Substitutions in an antibody Fv against a GGDEF domain-containing protein

Target, a GGDEF domain-containing protein from Pseudomonadota: MHAPSPPAAPATAARPPAAAGAPPTLDLTALEQRLRDTHAIGIFTKLSLKNQVDDLLGQFKTFHNGGSKPPLAQLRQKFELLLLKVVTLLQDDDPSLAAAVSSSREAIWGVLSDPKKFANI

Starting Fv: VH: EVQLVESGGGLVQPGRSLRLSCAASGFTRPFLSDNWVRQAPGKGLEWVSGIRTGDGEISYADSVQGRFTISRDNGKNSLYLQMNSLRAEDTALYFCAKIEKEKDPDIRRFVWGQGTMVTVSS VL: QSELTQPRSVSGSPGQSVTISCTGSSSYIGALFLIHWYQQHPGKAPKLLISGGSKRPSGVPDRFSGSKSGNTASLTISGLQAEDEADYYCQSRDVGKNGYVFGTGTDVTVL

Predicted structure:
């Protein structure tokens, strides 16, 4: 193994960094775009994950539409397992995205579990 | 083309120590993780310990936690396993096993050495 | 730590199909599509057959296939050949503990 190369020169397009040291702020659109763009996960695996996300969203829709089934505790367990799967797929090759997904856990849960926020998905 | 060569095995008495080494050569892509996997005679594969190369995080199987220490020297392309307080149940063929970064990220392949035998017997 | 349970042995005649199951001792197996399958001939290092549940690496014959149904991952060997006589292991990442787990192993015999 060779030592890592020096960091590349700063990008020519300047964006302000997210506030350093602040609590994470959820930007679902930016997070979703990073998940689409990552090279740490292959195309077939991304399609499989999308199907699993769609299935979970369908179960939340049933829950919010007055069925209250599956129970919210069961939905939480399914959500945590899917999130851990995504983090595990990313952490070896895209560790910064893995960290972003992991730190967004409660913010994402808040969107899914609130009927008004969920309706806006 | 990738070669992993283990060394340092041998016959030792219970309670003694051994240090295993693994030298890597012939790789054209970086490794994602560095691991030791063992196989007792006539038994299955057991993961022992690993280092994730991206952040250096180290983990151990419960059966060896507190007795074994994994380390690496990137300058020598070498992975090590310090095995202390050896027990009869540690008797196994010890493989160096590394996940090489692949062009297709849906493939996660261990590259394996041939193993070095550790026998712990009175 | 999680366990992955496989049948101790399976057997078949040349040309038949055999299927090897891999069942987790925890609730994680149904949520994981990261099950990998390895073949190990005596005295040799393991060889990857299936990655990520169903992806076959280049050079692996198409008679090897992987699938998942509910809480069980499966490896199917169709068109069984003499060289398929070996031990087979499923393998997963231990999602909560940042390590790996191998299945108990299955001895495939070609009759």
């Amino acid at each position: 193994m060779h030592a890592p190369s020096p960091p590349a020169a700063p990008a020519t397009a300047a964006r302000p960094p997210a506030a350093a040291g602040a609590p994470p702020t959820l930007d679902l659109t930016a997070l979703e775009q990073r998940l689409r763009d990552t090279h740490a996960i292959g195309i077939f695996t991304k399609l499989s994950l999308k199907n699993q996300v769609d299935d979970l969203l369908g179960q939340f829709k049933t829950f919010h539409n007055g069925g209250s089934k599956p129970p919210l505790a069961q939905l939480r367990q399914k959500f945590e397992l899917l999130l851990l799967k995504v983090v595990t797929l990313l952490q070896d090759d895209d560790p910064s995205l893995a960290a972003a997904v992991s730190s967004s856990r409660e913010a994402i849960w808040g969107v899914l579990s609130d009927p008004k926020k969920f309706a806006n998905i | 083309e990738v070669q992993l060569v283990e060394s340092g095995g041998g016959l030792v008495q219970p309670g003694r120590s051994l240090r295993l080494s693994c030298a890597a050569s012939g790789f054209t892509r970086p490794f994602l993780s560095d691991n030791w996997v063992r196989q007792a005679p006539g038994k299955g594969l057991e993961w022992v310990s690993g280092i994730r190369t991206g952040d250096g995080e180290i983990s151990y199987a419960d059966s060896v936690q507190g007795r074994f220490t994994i380390s690496r020297d990137n300058g020598k392309n070498s992975l090590y396993l310090q095995m202390n307080s050896l027990r009869a149940e540690d008797t196994a063929l010890y493989f160096c096993a590394k996940i090489e970064k692949e062009k297709d990220p849906d493939i996660r392949r261990f590259v394996w050495g041939q193993g070095t035998m550790v026998t712990v017997s009175s | 730590q999680s366990e992955l349970t496989q049948p101790r042995s399976v057997s078949g005649s040349p040309g038949q199909s055999v299927t090897i199951s891999c069942t987790g001792s925890s609730s994680y197996i149904g949520a994981l599509f990261l099950i990998h399958w390895y073949q190990q001939h005596p005295g040799k290092a393991p060889k990857l057959l299936i990655s990520g549940g169903s992806k076959r690496p280049s050079g692996v014959p198409d008679r090897f296939s992987g699938s998942k149904s509910g809480n069980t991952a499966s490896l199917t060997i169709s068109g069984l050949q003499a060289e398929d006589e070996a031990d087979y292991y499923c393998q997963s990442r231990d999602v909560g503990k940042n390590g790996y787990v191998f299945g108990t192993g299955t001895d495939v015999t070609v009759l």

The site combined a helical surface, running from Leu81 to Pro95, with a loop from His39 to Gly42 and nearby helical residues such as Thr45. Target residues carry no prefix here, while binder residues are marked H: (heavy) or L: (light) and numbered sequentially along each chain. All structures and binding effects came from computational prediction, not from experiments.

In the starting design, CDR-H3 lay against the target loop and formed a salt bridge from H:Lys101 to Asp93. H:Leu32 and H:Arg52 met Asp92, which also paired with L:Arg93. The light chain covered Leu84, Lys85, Thr88 and Leu89. This Fv was the first working design.

Trial 1 put tyrosine in place of L:Phe33 in CDR-L1, and predicted binding was essentially unchanged. Either ring rested on Lys85 and Leu89, so the added hydroxyl appeared to offer little. The pose shifted and some contacts changed elsewhere, but the substitution was not kept.

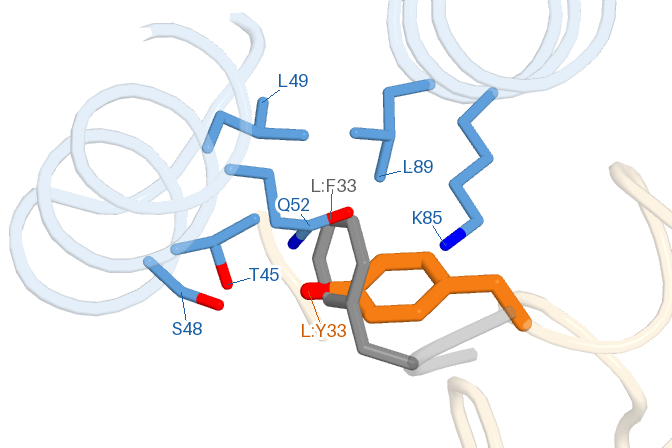
Tyrosine (orange) in place of L:Phe33 (gray), with target residues in blue, including Lys85 and Leu89. Each close-up shows one of several predicted models, with close polar atoms joined by dashes; the discussion ignores those that don't recur across predictions.

Trial 2 combined tyrosine in place of H:Arg108 in CDR-H3 with glutamine in place of L:Val95 in CDR-L3. The pair was predicted to weaken binding greatly. The arginine had grazed Ala40, Leu89 and Asp93, and the valine had made a hydrophobic contact with Leu84. The variant could not be placed reliably, and the cost could not be divided between the two substitutions.

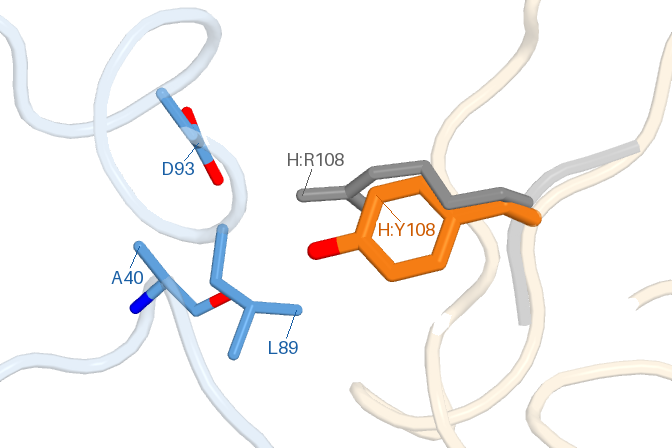
Tyrosine in place of H:Arg108, overlaid on the earlier pose near Ala40, Leu89 and Asp93.

In trial 3, leucine in place of H:Ile99 in CDR-H3 was computed to be favorable. Isoleucine had made no consistent target contact, whereas leucine packed against Asp92, perhaps because moving the branch outward improved the fit. H:Arg108 also gained a hydrogen bond to the Leu89 backbone, and H:Arg52 traded contact with Asp92 for Pro95. This became the working design.

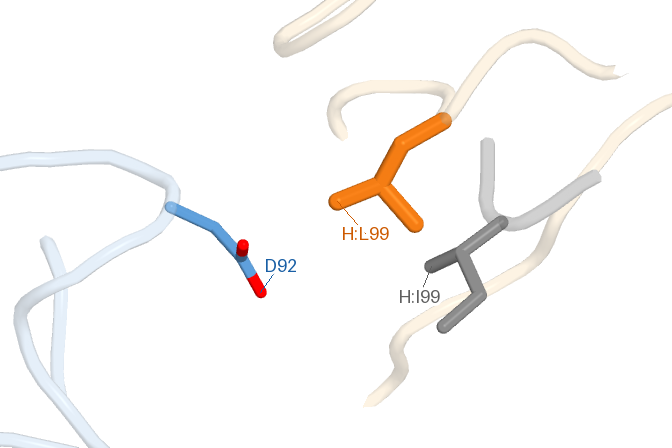
Leucine in place of H:Ile99, beside Asp92.

Trial 4 introduced valine in place of H:Asp55 in CDR-H2, and the predicted effect was negative. Aspartate had rested against Pro95, but valine found no lasting partner, and L:Tyr100 lost its packing on Asp92. A more hydrophobic side chain apparently did not ensure a better fit against the proline ring. Aspartate stayed.

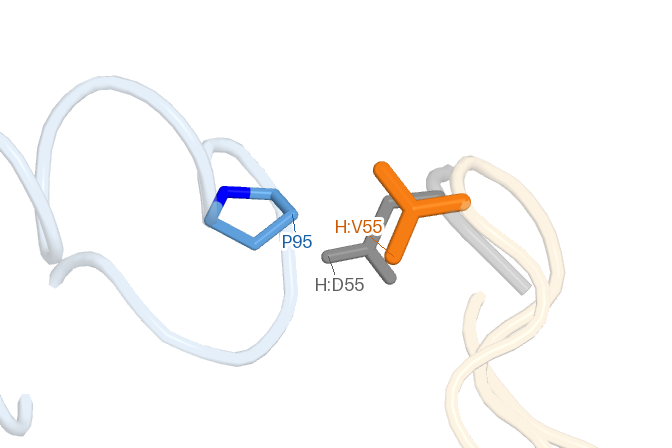
Valine in place of H:Asp55, with Pro95.

With glycine in place of H:Arg108, the trial 5 variant was predicted to bind far worse. In the working design, this arginine hydrogen-bonded to the Leu89 backbone and formed a salt bridge with Asp92. Without it, no dependable pose emerged. Losing a positive charge near the acidic patch, along with greater loop flexibility, may have been responsible. The variant was dropped.

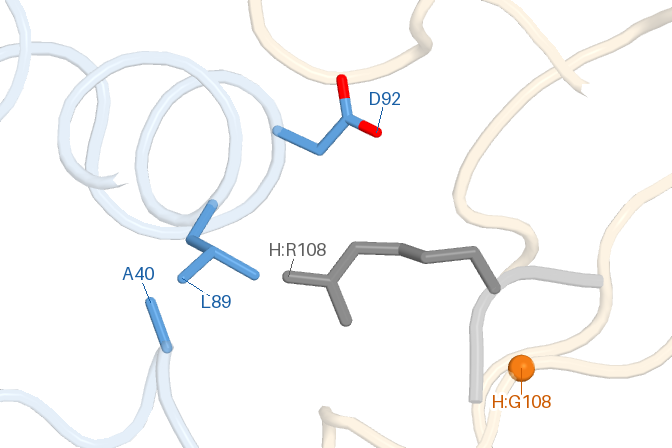
Glycine in place of H:Arg108, with Ala40, Leu89 and Asp92.

Trial 6, valine in place of L:Leu34 in CDR-L1, was expected to hurt binding severely. Leucine had packed against Thr88 and Leu89, while the valine variant's position on the target was uncertain. Valine is shorter and branches closer to the backbone, so it may have been unable to reach this patch. Leucine was retained.

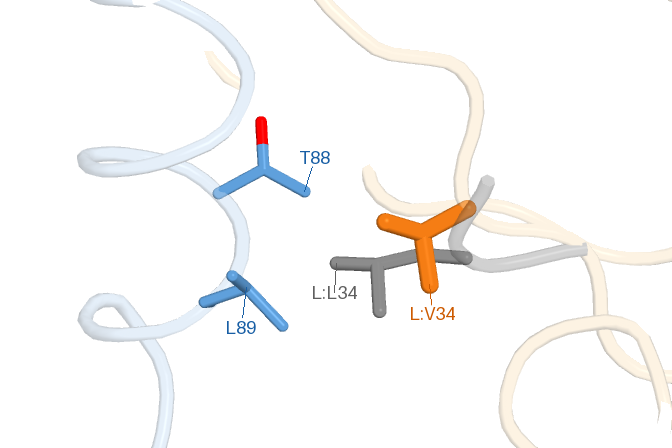
Valine in place of L:Leu34, overlaid on the earlier pose near Thr88 and Leu89.

Trial 7 put alanine in place of H:Gly54 in CDR-H2 and was predicted to strengthen binding. Glycine had lacked a steady contact, but alanine settled against Pro95. Its methyl group plausibly supplied a small nonpolar surface for the proline ring. Although L:Tyr100 lost its packing on Asp92, the alanine joined H:Leu99 in the working design.

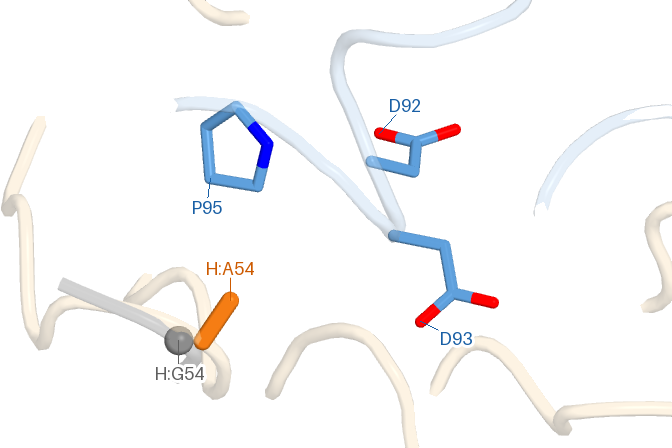
Alanine in place of H:Gly54, with Asp92, Asp93 and Pro95.

In trial 8, lysine in place of H:Leu32 in CDR-H1 was computed to be unfavorable. Leucine had touched both Asp92 and Asp93. Lysine met only Asp93 and formed a salt bridge there, while H:Lys101 lost its own bridge to that residue and H:Arg108 lost a hydrogen bond to the Ala40 backbone. The new charge seemed merely to displace an existing partner, and it was not kept.

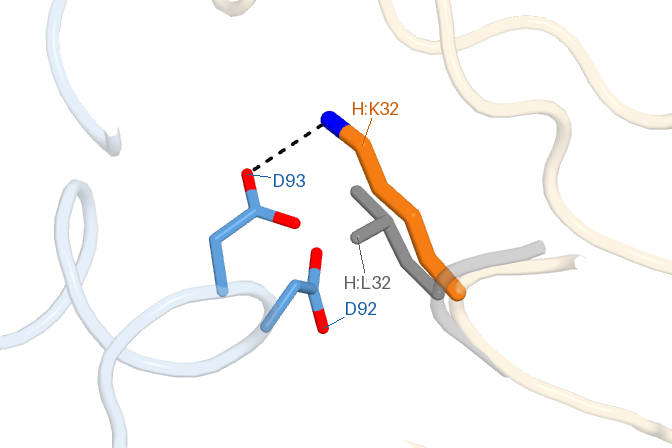
Lysine in place of H:Leu32, with Asp92 and Asp93.

Trial 9 tested tyrosine in place of L:Phe33 in the current working design, and the predicted effect was neutral. Both side chains lay against Lys85, and the hydroxyl added no hydrogen bond to the target. The working design stood.

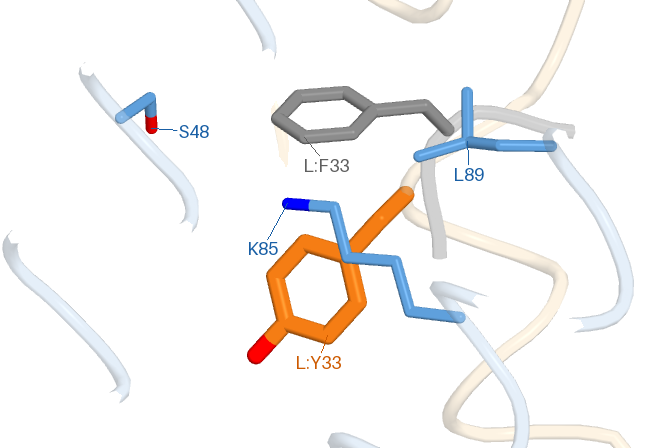
Tyrosine in place of L:Phe33, with Ser48, Lys85 and Leu89.

Trial 10 used lysine in place of H:Arg108 and was predicted to bind about equally well. Arginine had bonded to the Ala40 and Leu89 backbones and paired with Asp92, whereas lysine only brushed Ala40 in a shifted pose. The contacts did not explain this tolerance. Set beside the glycine and tyrosine variants, it suggested that a long, positive side chain mattered more than those particular bonds. Arginine remained.

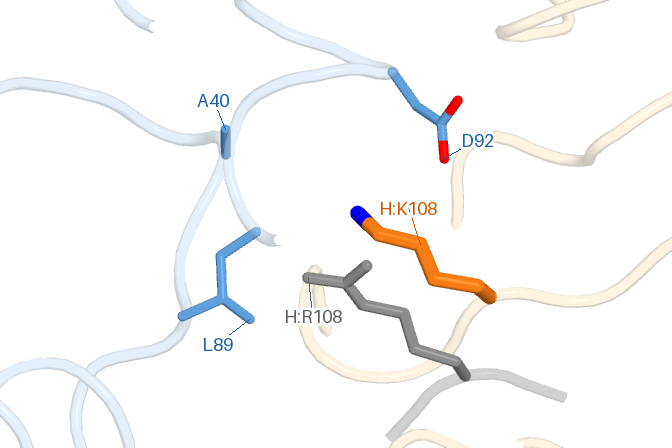
Lysine in place of H:Arg108, with Ala40, Leu89 and Asp92.

Trial 11 paired asparagine in place of H:Arg52 in CDR-H2 with glutamate in place of L:Phe33. Together they were expected to help binding. Arginine had bonded to the Gln91 backbone and touched Pro95; the shorter asparagine hydrogen-bonded to the backbones of both Gln91 and Asp92. Glutamate kept the phenylalanine's packing on Lys85 and added a salt bridge to it. Elsewhere, H:Asp55 reached Pro95, L:Leu34 reached Lys85, and L:Arg93 left Thr88 while gaining a hydrogen bond to Gln91. Either substitution could have supplied the benefit, and both entered the working design.

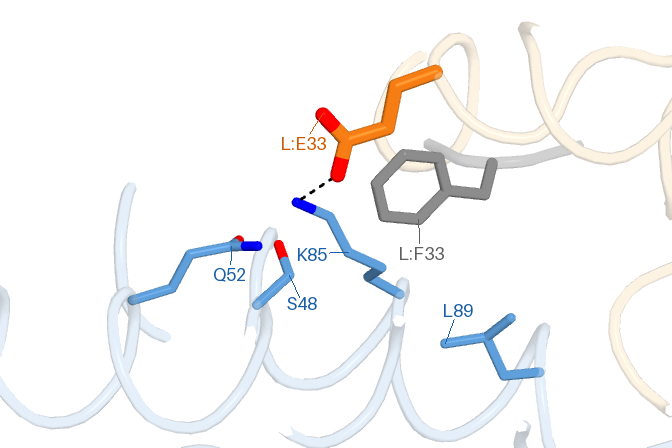
Glutamate in place of L:Phe33, with Ser48, Gln52, Lys85 and Leu89.

Trial 12 put phenylalanine in place of H:Leu99 and methionine in place of H:Pro105, both in CDR-H3. The predicted effect was strongly negative. Phenylalanine still met Asp92, but methionine lost the proline's packing against Ile41 and Gly42. New hydrogen bonds from H:Lys101 to the His39 and Ala40 backbones did not compensate. Proline's rigid ring may have shaped CDR-H3 to fit, although the bulkier phenylalanine could also have contributed. Neither was kept.

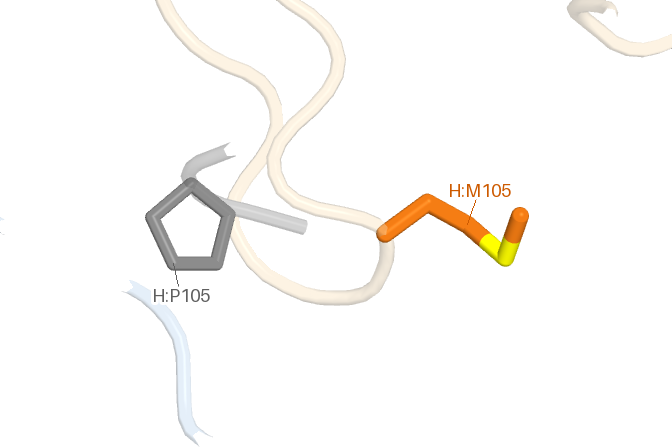
Methionine in place of H:Pro105, with the earlier binder overlaid on the new pose and no target residue near enough to draw.

In trial 13, leucine in place of L:Arg93 in CDR-L3 was predicted to weaken binding sharply. Arginine had packed along Gln91 and Asp92, hydrogen-bonding to the first and forming a salt bridge with the second. Leucine touched only Thr88. Nonpolar packing seemed a poor replacement for those polar interactions, and arginine stayed.

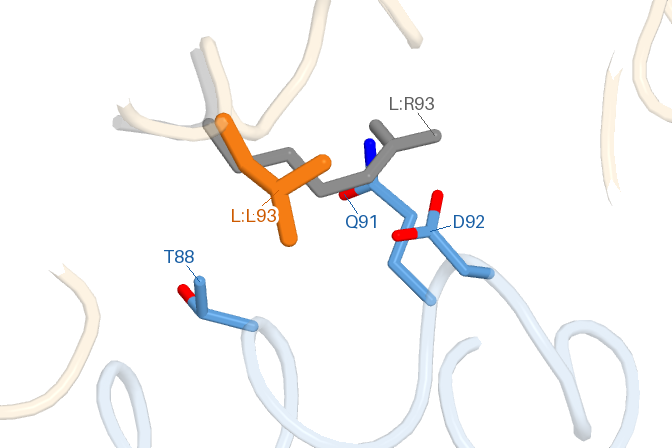
Leucine in place of L:Arg93, with Thr88, Gln91 and Asp92.

Trial 14 combined alanine in place of L:Leu34 with glycine in place of L:Arg93 and was computed to be highly unfavorable. Leucine had spanned Lys85, Thr88 and Leu89, but alanine reached only Thr88. Glycine lost the arginine's polar bonds and just skimmed Thr88 and Gln91, and the pose moved. The earlier single substitutions suggested that both losses mattered. The pair was set aside.

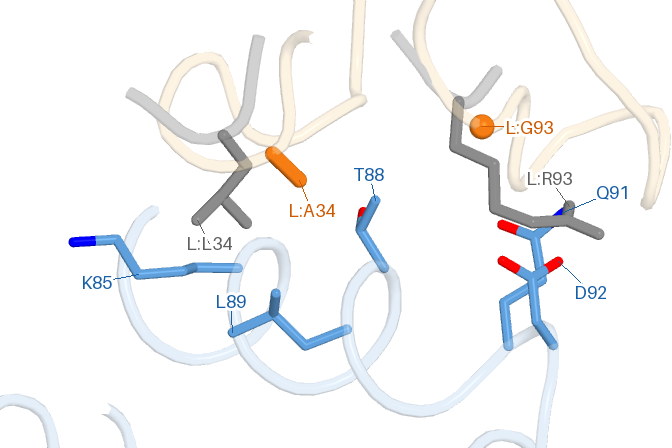
Alanine in place of L:Leu34 and glycine in place of L:Arg93, with Lys85, Thr88, Leu89, Gln91 and Asp92.

With tyrosine in place of H:Lys101 in CDR-H3, the trial 15 variant was predicted to bind much worse. Lysine had lain against Asp93 in a salt bridge, and the variant yielded no trustworthy pose. A bulky, neutral ring probably could not stand in for that charge pair. Lysine was retained.

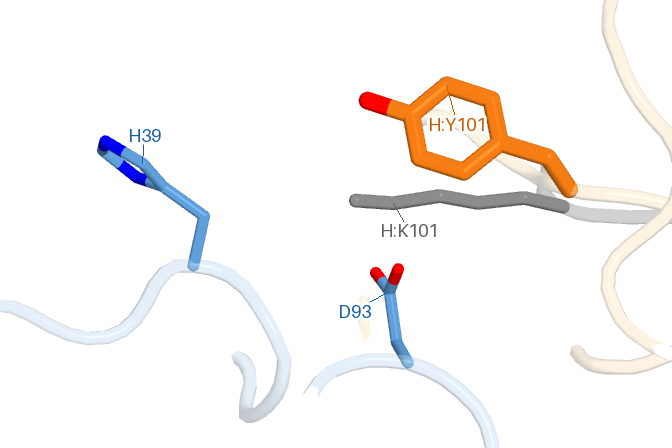
Tyrosine in place of H:Lys101, overlaid on the earlier pose near His39 and Asp93.

Trial 16 introduced methionine in place of L:Gly30 in CDR-L1 and was expected neither to help nor to hurt. Glycine had sat at the fringe of Leu81 and Lys85, and methionine made no persistent contact. Neighboring residues rearranged their packing around Lys85 without evident benefit, so the working design was unchanged.

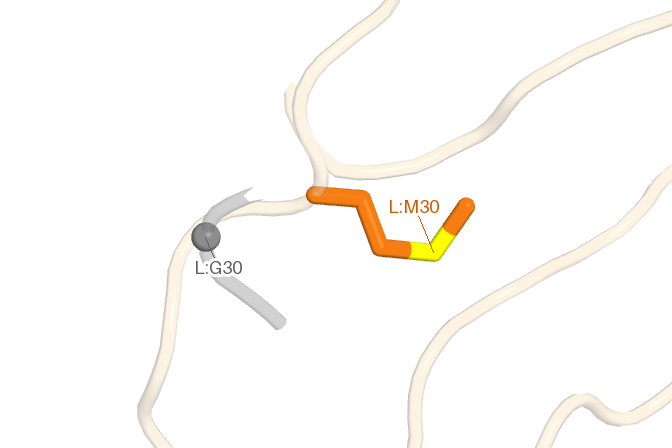
Methionine in place of L:Gly30, with the earlier binder overlaid on the new pose and no target residue near enough to draw.

The best of the series was the trial 11 design, carrying H:Asn52, H:Ala54, H:Leu99 and L:Glu33. It was predicted to bind far better than the start, with moderate confidence in the modelled interface.

Final Fv: VH: EVQLVESGGGLVQPGRSLRLSCAASGFTRPFLSDNWVRQAPGKGLEWVSGINTADGEISYADSVQGRFTISRDNGKNSLYLQMNSLRAEDTALYFCAKLEKEKDPDIRRFVWGQGTMVTVSS VL: QSELTQPRSVSGSPGQSVTISCTGSSSYIGALELIHWYQQHPGKAPKLLISGGSKRPSGVPDRFSGSKSGNTASLTISGLQAEDEADYYCQSRDVGKNGYVFGTGTDVTVL

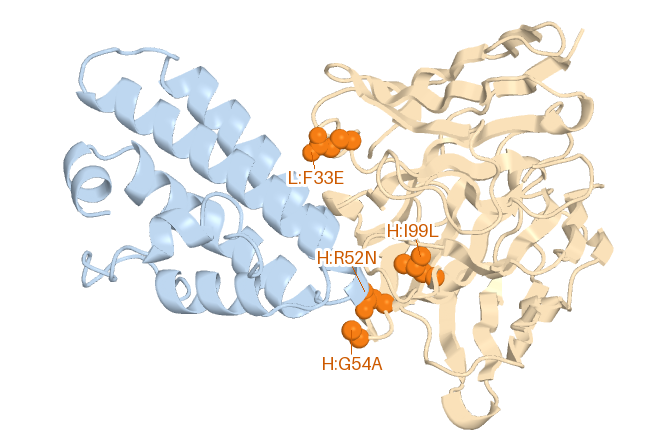
The final complex, with the target pale blue, the binder pale orange and side chains that differ from the start as orange spheres.

Overall, the predictions favored positive side chains around the target's acidic pair: L:Arg93 at Asp92, H:Lys101 at Asp93, and arginine or lysine at H:108. They also favored well-fitted nonpolar groups, namely H:Leu99 against Asp92, H:Leu32 against Asp93, L:Leu34 across Thr88 and Leu89, and a small H:Ala54 alongside H:Asp55 at Pro95. H:Asn52 bonding to the target backbone and L:Glu33 facing Lys85 were favored as a pair. H:Pro105 and H:Asp106 held the region around Gly42, though neither was tested alone. The changes to avoid, by these predictions, were removing those positive charges, shortening L:Leu34, adding a competing lysine at H:32, putting valine at H:55, and enlarging H:99 and H:105 together.